Changing a nanobody against a bacterial antibiotic biosynthesis monooxygenase

The target is a bacterial protein annotated as an antibiotic biosynthesis monooxygenase. Its site combines a helical face with neighbouring strands and loops, and offers both hydrophobic side chains and exposed backbone.

Target sequence: MYTLIARWTIKEDCAPQACTALRQLARAVRKNEPDTLLYLIHLPDPKGLSLPTQSPLVVTFFEVYRNKAAFLAHLNGKIFQAFVARHRDLFLTTTATGDDGKPVVSPFVLVDALRREAGYVRRAAATG

Starting nanobody: QVQLVESGGGLVQAGDSLRLSCAASGRTLSTYVVAWFRQAPGKEREFVAAIFWSSGKKYYADSVRGRFTISKDNAKNTVNLRMNSLKSEDTAIYYCAATDDEIPPFFPNFSLYDYWGQGTQVTVSS

In silico complex, binder last:
Amino acid sequence: MYTLIARWTIKEDCAPQACTALRQLARAVRKNEPDTLLYLIHLPDPKGLSLPTQSPLVVTFFEVYRNKAAFLAHLNGKIFQAFVARHRDLFLTTTATGDDGKPVVSPFVLVDALRREAGYVRRAAATG
Amino acid sequence: QVQLVESGGGLVQAGDSLRLSCAASGRTLSTYVVAWFRQAPGKEREFVAAIFWSSGKKYYADSVRGRFTISKDNAKNTVNLRMNSLKSEDTAIYYCAATDDEIPPFFPNFSLYDYWGQGTQVTVSS
């Protein structure tokens, strides 16, 4: 298995549109990507404990893939690519420029590949 | 598995040039993208430049574009970073990193790189 946490940041004043788009993304991934085993999209709970305090615009993804190849297939896949192309203006991005002068843009603030050392998932928590 | 070792760091003055080298062992880099990242004190690790080995395509952070050049040497299994017109802002530990060259070009993020060198210090005095 290939487990990771990812974080993006929603632009100021874009939260309603970004959240609508993110819900559509999660549904499309669930329907069409059987090798994406877990795909959970979180915003900070305004009533929850946060230490340190987090911006309400930070989006945290919990993701589990069958293997690294499945993760790369998600990134290169039509669903994710169309999502980024359509909605990238809702999120903060980083940029690099190719030799041809064309920019490449990424919404990822963080991607941490993780090795599960211990833990469990109960069936009730896994029901989507 | 691939092991990466950086070399060529040092202390230089603003305006100087420097060449970093990243030597790979254990496996050839022919199926990899190789990148340079840097980390200044108190800052997050940031992307500098990348080269996709098979295609030869190169990418640069805006802060270094026009000053830095990434290149590869197939015979030596190395990637080089030529750094011209160095500024004090270029002071950092420079890391060589590598991963599969199927990674999309829009992911210059350091977290997607599987293999890392130990880093080489570059210090630019004014």

Residues are numbered sequentially along each chain, not by an antibody scheme. All structures and binding effects here are computed, not measured. Each candidate is compared with the template, the best design so far, which at first is the starting nanobody. Changes are always in the binder.

The first candidate changes Phe106 to Leu and Pro108 to Asp in CDR3, and ranks lower. Phe106 rests against target Phe80 and Ser106, while Pro108 grazes target Ala96. The candidate cannot be placed reliably, perhaps because it gives up both an aromatic contact and proline's rigidity.

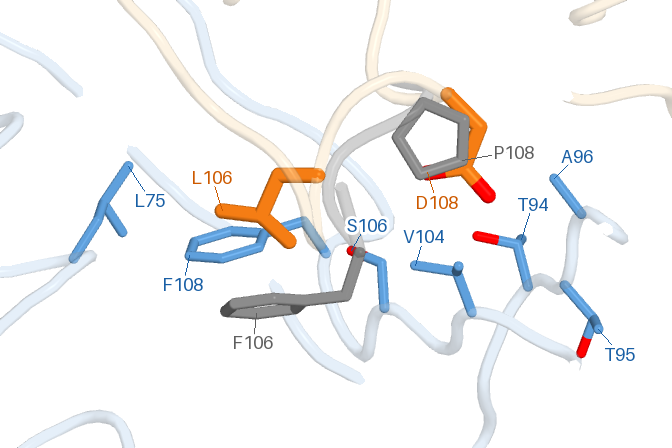
Phe106 to Leu and Pro108 to Asp, overlaid on the earlier pose near target Leu75, Ala96 and Ser106, with old side chains gray, new ones orange and target residues blue. Each close-up shows one of several predicted models, with close polar atoms joined by dashes; the discussion ignores those that don't recur across predictions.

Changing Pro104 to Val and Leu112 to Val, both in CDR3, is predicted to be harmless but no help. Pro104 lies against target Leu75 and Asn76, and Leu112 against target Phe71 and Val111. Neither valine keeps a steady contact, but binder Pro105 and Phe106 take over Leu75, Phe71 and Val111, which may compensate. The template stays.

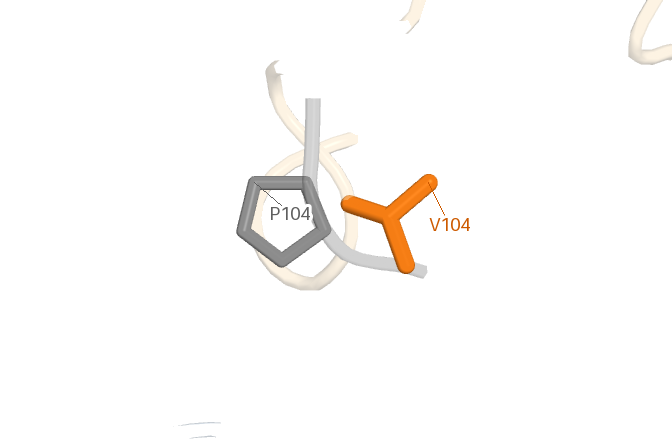
Pro104 to Val, with the old binder overlaid on the new pose and no target residue near enough to draw.

Phe107 to His with Leu112 to Tyr is expected to reduce affinity. Binder Phe107 only brushes target Val104, and Leu112 covers a hydrophobic patch. Both replacements add polar groups that may suit these surfaces poorly, though the modelled complex is too uncertain to tell.

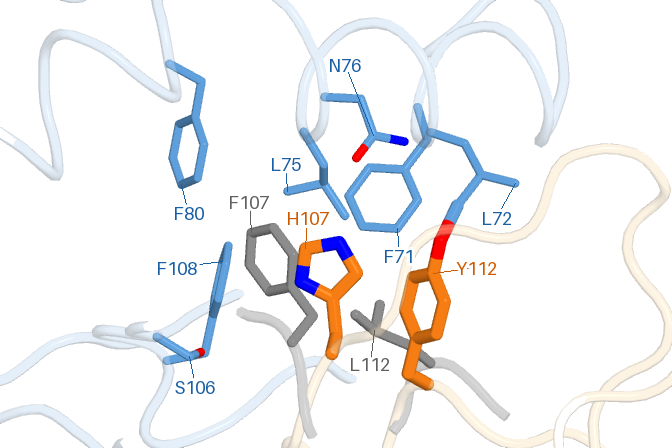
Phe107 to His and Leu112 to Tyr, with target Phe71, Leu75 and Phe80.

Replacing both Phe106 and Phe107 with Trp ranks lower. The side chains stay aromatic, yet no dependable pose emerges. Two larger rings may not fit where the phenylalanines meet target Phe80 and Val104.

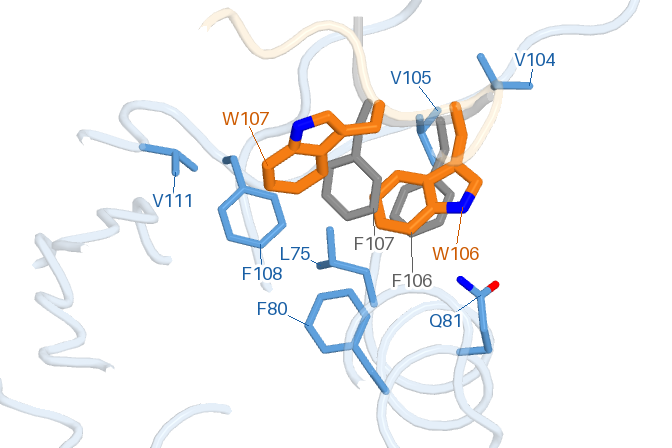
Phe106 to Trp and Phe107 to Trp, with target Phe80, Val104 and Phe108.

Tyr59 to Val in CDR2, paired with Phe107 to Leu, is predicted to be harmful. Tyr59 spreads over target Thr97, Gly98 and Val104, a span that valine is probably too short to cover. The new contacts are unresolved, and either change could be responsible.

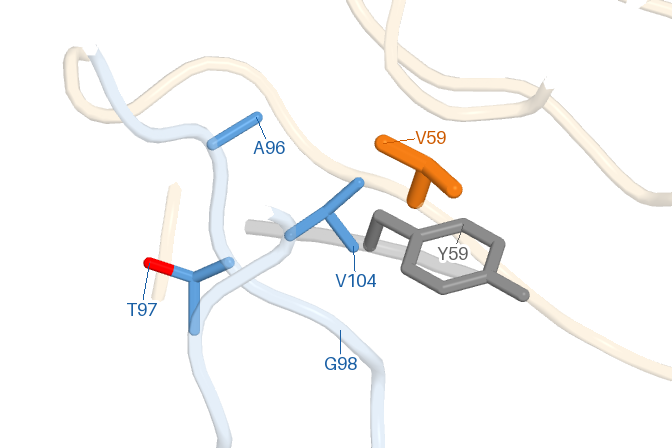
Tyr59 to Val, with target Ala96, Thr97, Gly98 and Val104.

A candidate carrying Phe106 to Glu and Ser111 to Ala ranks lower. It replaces the ring beside target Phe80 with a charge and removes the hydroxyl that bonds to the backbone of target Val111. Either could explain why it finds no settled position.

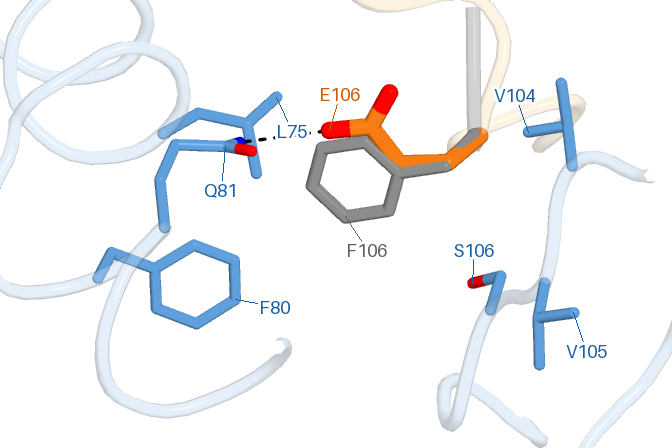
Phe106 to Glu, with target Leu75, Phe80 and Ser106.

Lys58 to Thr in CDR2, together with Leu112 to Phe, is expected to enhance affinity. Thr58 keeps lysine's backbone pairing with target Asp99 and adds hydrogen bonding to that residue, for which a short hydroxyl side chain seems well suited. Phe112 makes no steady contact, while binder Pro105 gains a backbone hydrogen bond to target Ser106. Both changes enter the template.

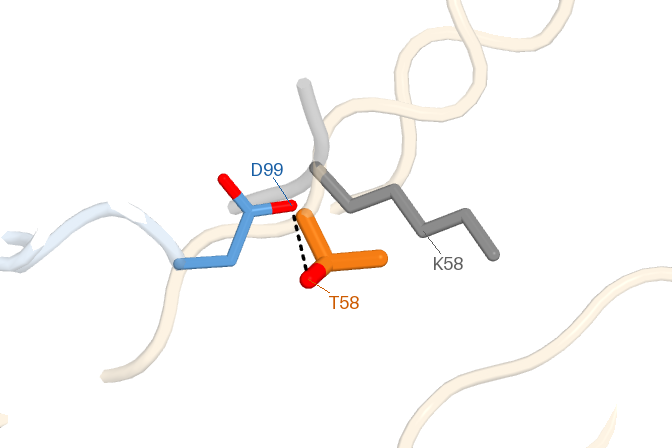
Lys58 to Thr, with target Asp99.

With Thr31 to Ile in CDR1 and Pro105 to Phe in CDR3, the next candidate ranks far higher. Phe105 retains the backbone bond to target Ser106 and lays its ring against target Gln81. Binder Asp101, Phe110 and Phe112 also gain contact with target Leu72, Phe108 and Phe71, respectively. Position 31 has no steady contact before or after, so Phe105 is the likelier cause, although it is not tested alone. Both changes are kept.

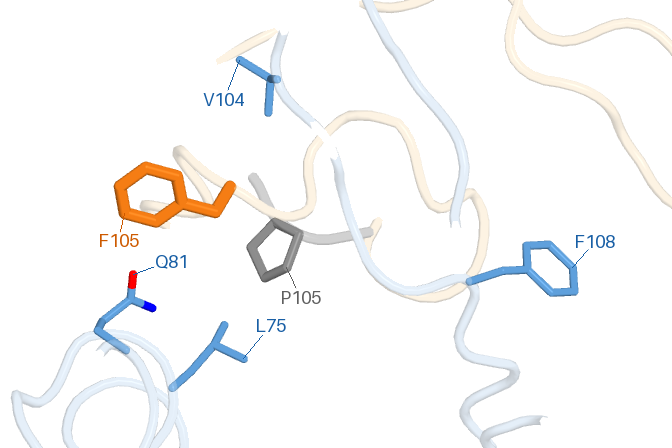
Pro105 to Phe, with target Leu75, Gln81, Val104 and Phe108.

Pro104 to His with Asn109 to Ile, both in CDR3, is predicted to be very harmful. Pro104 now only skims the target, but Asn109 hydrogen-bonds to target Ser106 and the backbone of target Pro107 and Val109. Isoleucine's side chain cannot make those bonds, a plausible reason why the pose becomes unreliable.

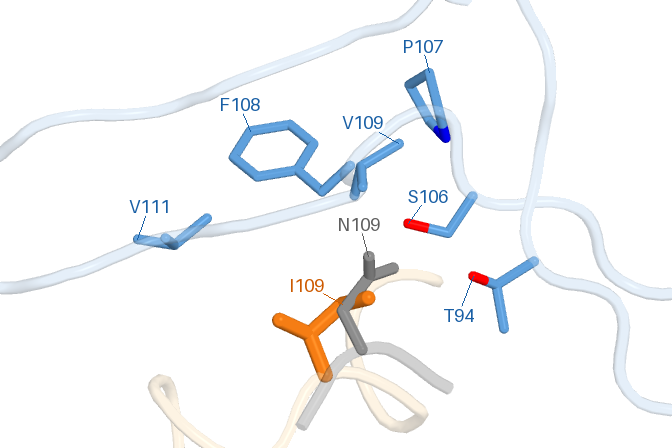
Asn109 to Ile, with target Ser106, Pro107 and Val109.

Returning Thr58 to Lys while changing Asn109 to Ser ranks far lower. Lys58 holds only the backbone pairing with target Asp99, and Ser109, probably too short, loses asparagine's hydrogen bonds. Binder Phe105 gains packing on target Phe80 and Phe108 but loses its bond to target Ser106.

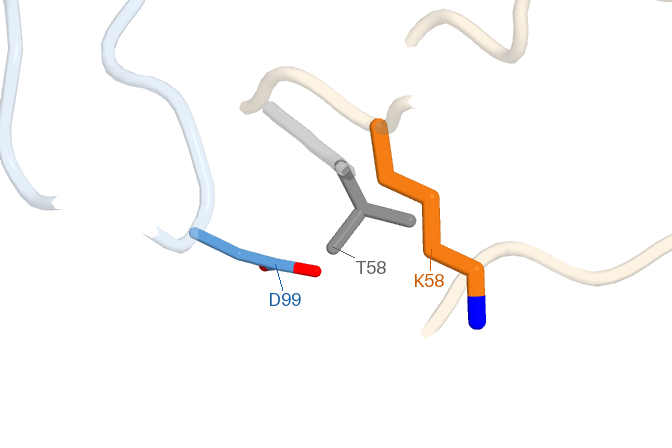
Thr58 to Lys, with target Asp99.

Asn109 to Gln combined with Phe112 to Pro is expected to reduce affinity sharply. Phe112 covers target Phe71, Leu75 and Val111, whereas Pro112 hardly reaches target Tyr2 and Lys68, and Gln109 just grazes target Thr94. The binder shifts, and its Tyr59 and Asp62 lose hold of target Thr97. Proline's constrained backbone may distort the loop.

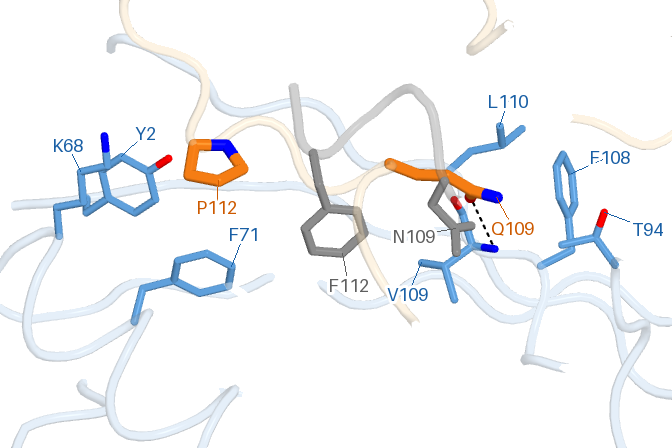
Asn109 to Gln and Phe112 to Pro, with target Tyr2, Lys68, Phe71 and Thr94.

The pairing of Asn109 to Leu and Phe112 to Asn ranks much lower. It puts a hydrocarbon where the template makes hydrogen bonds, and an amide where it covers hydrophobic residues. This double mismatch may be why no credible complex is obtained.

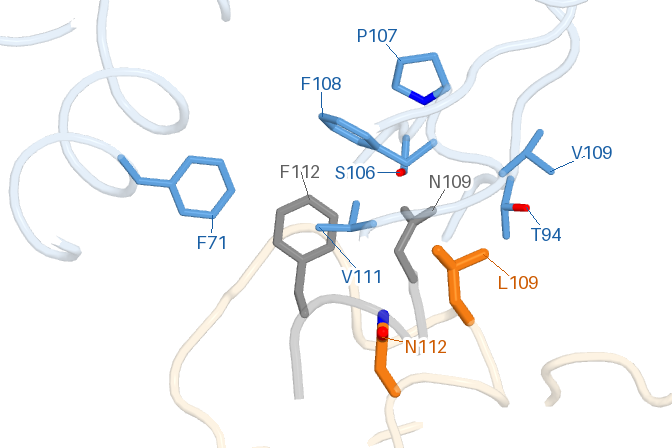
Asn109 to Leu and Phe112 to Asn, with target Phe71, Ser106 and Val111.

Changing Pro104 to Tyr and Phe107 to Met is predicted to be strongly harmful. Binder Phe107 by now sits on target Ala96 and Val104, where flexible methionine may substitute poorly. Valine was tolerated at binder position 104 earlier, so tyrosine's bulk is another suspect, but the pose is too uncertain to decide.

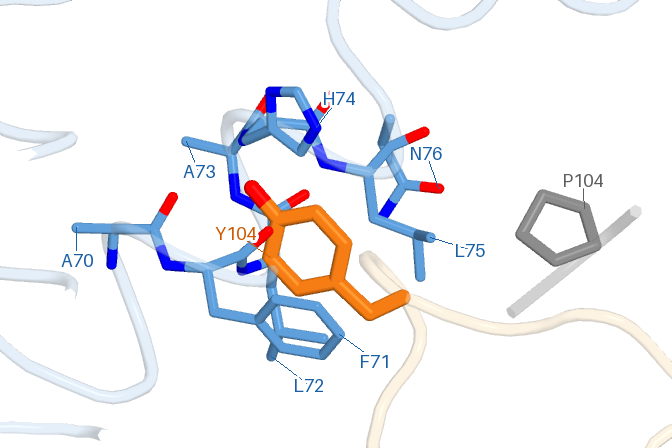
Pro104 to Tyr, overlaid on the earlier pose near target Leu72, Leu75 and Asn76.

Asn109 to Gln, this time with Phe112 to Leu, ranks higher. The longer amide hydrogen-bonds to target Thr94 and Ser106 and to the backbone of Ser106 and Pro107, while lying along target residues 107 to 109. Leu112 touches only target Val111, but binder Phe106 gains target Trp8 and Val109. The earlier Gln109 candidate differs only in having Pro112, which points to proline as the cause of its poor result. Gln109 and Leu112 join the template.

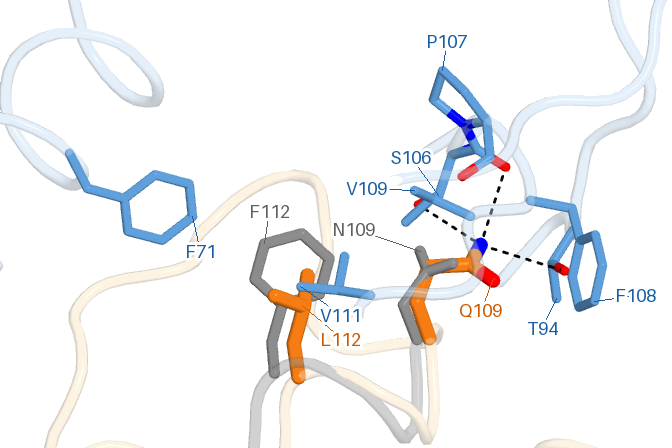
Asn109 to Gln and Phe112 to Leu, with target Thr94, Ser106, Pro107 and Val111.

Tyr59 to Arg plus Ser111 to Thr is expected to reduce affinity greatly. Tyr59 covers target Ala96 through Gly98 and Val104, and Ser111 bonds to the backbone of target Val109 and Val111. The new arrangement is unresolved, but arginine may replace the ring poorly, and threonine's methyl may crowd a close fit.

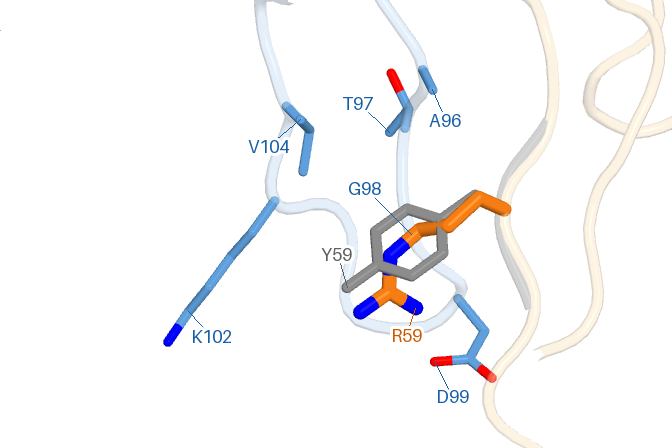
Tyr59 to Arg, overlaid on the earlier pose near target Ala96, Thr97, Gly98 and Val104.

Phe110 to Tyr with Ser111 to Asn, both in CDR3, ranks far lower. Tyr110 loses phenylalanine's contact with target Leu110, and Asn111 bonds to the backbone of target Val111 but no longer Val109. Binder Phe106 also leaves target Trp8 and Val109, suggesting that the larger side chains unseat the loop.

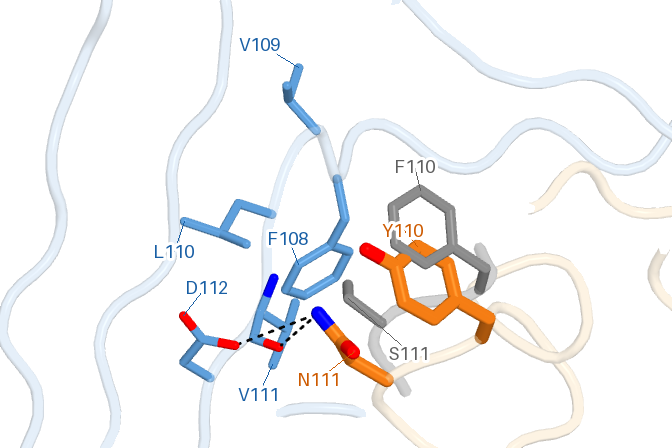
Phe110 to Tyr and Ser111 to Asn, with target Val109, Leu110 and Val111.

Changing Asp101 to Thr and Leu112 to His in CDR3 is predicted to be very harmful. Threonine cannot replace Asp101's salt bridge with target Lys68, and histidine is more polar than the leucine against target Val111. Without a trustworthy pose, the two effects cannot be separated.

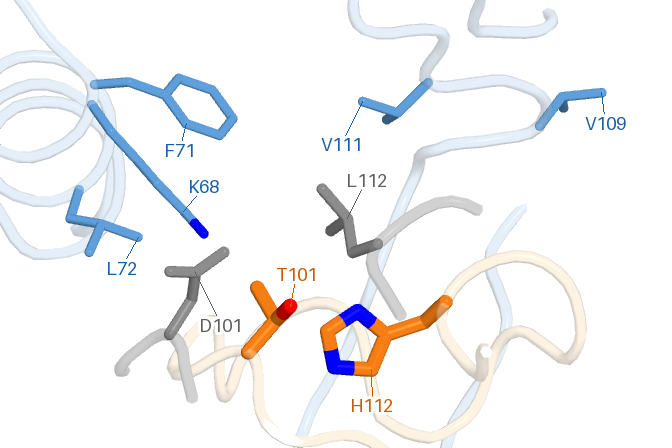
Asp101 to Thr and Leu112 to His, with target Lys68, Leu72 and Val111.

The best design overall carries Thr31 to Ile, Lys58 to Thr, Pro105 to Phe and Asn109 to Gln, with position 112 back at its original Leu. It ranks far higher than the start, and its interface is predicted with confidence.

Final nanobody: QVQLVESGGGLVQAGDSLRLSCAASGRTLSIYVVAWFRQAPGKEREFVAAIFWSSGKTYYADSVRGRFTISKDNAKNTVNLRMNSLKSEDTAIYYCAATDDEIPFFFPQFSLYDYWGQGTQVTVSS

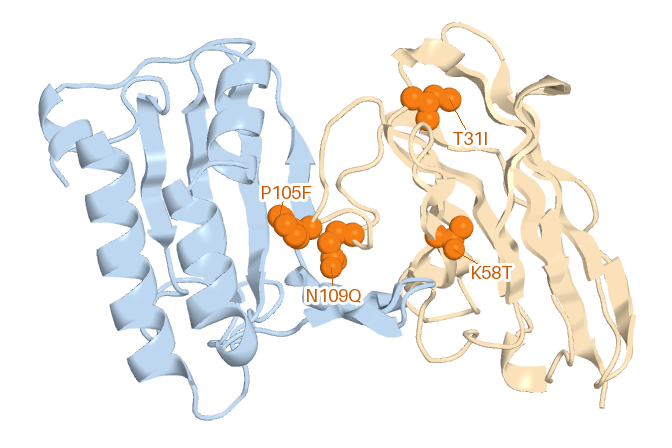
The whole final complex, with the target pale blue, the binder pale orange and side chains that differ from the start as orange spheres.

Because changes come in pairs, preferences at single positions are inferences. In CDR2, the predictions favor Thr58 hydrogen-bonding to target Asp99 and the ring of Tyr59 over the adjacent strand, with framework Tyr60 and Asp62 holding target Thr97.

In CDR3, they favor phenylalanines at 105, 106, 107 and 110, against target Gln81, Phe80, Val104 and Leu110, respectively. They also favor an amide at 109 and a small serine at 111 to bond with the target's exposed backbone, Leu or Phe at 112 near target Val111, and Asp101 and Asp114 facing target Lys68.

The changes to avoid are those seen in lower-ranking candidates: replacing Tyr59 or Phe106, Phe107 and Phe110, putting a bulky ring at 104, removing the amide at 109, replacing Ser111 or Asp101, and placing proline or a polar side chain at 112.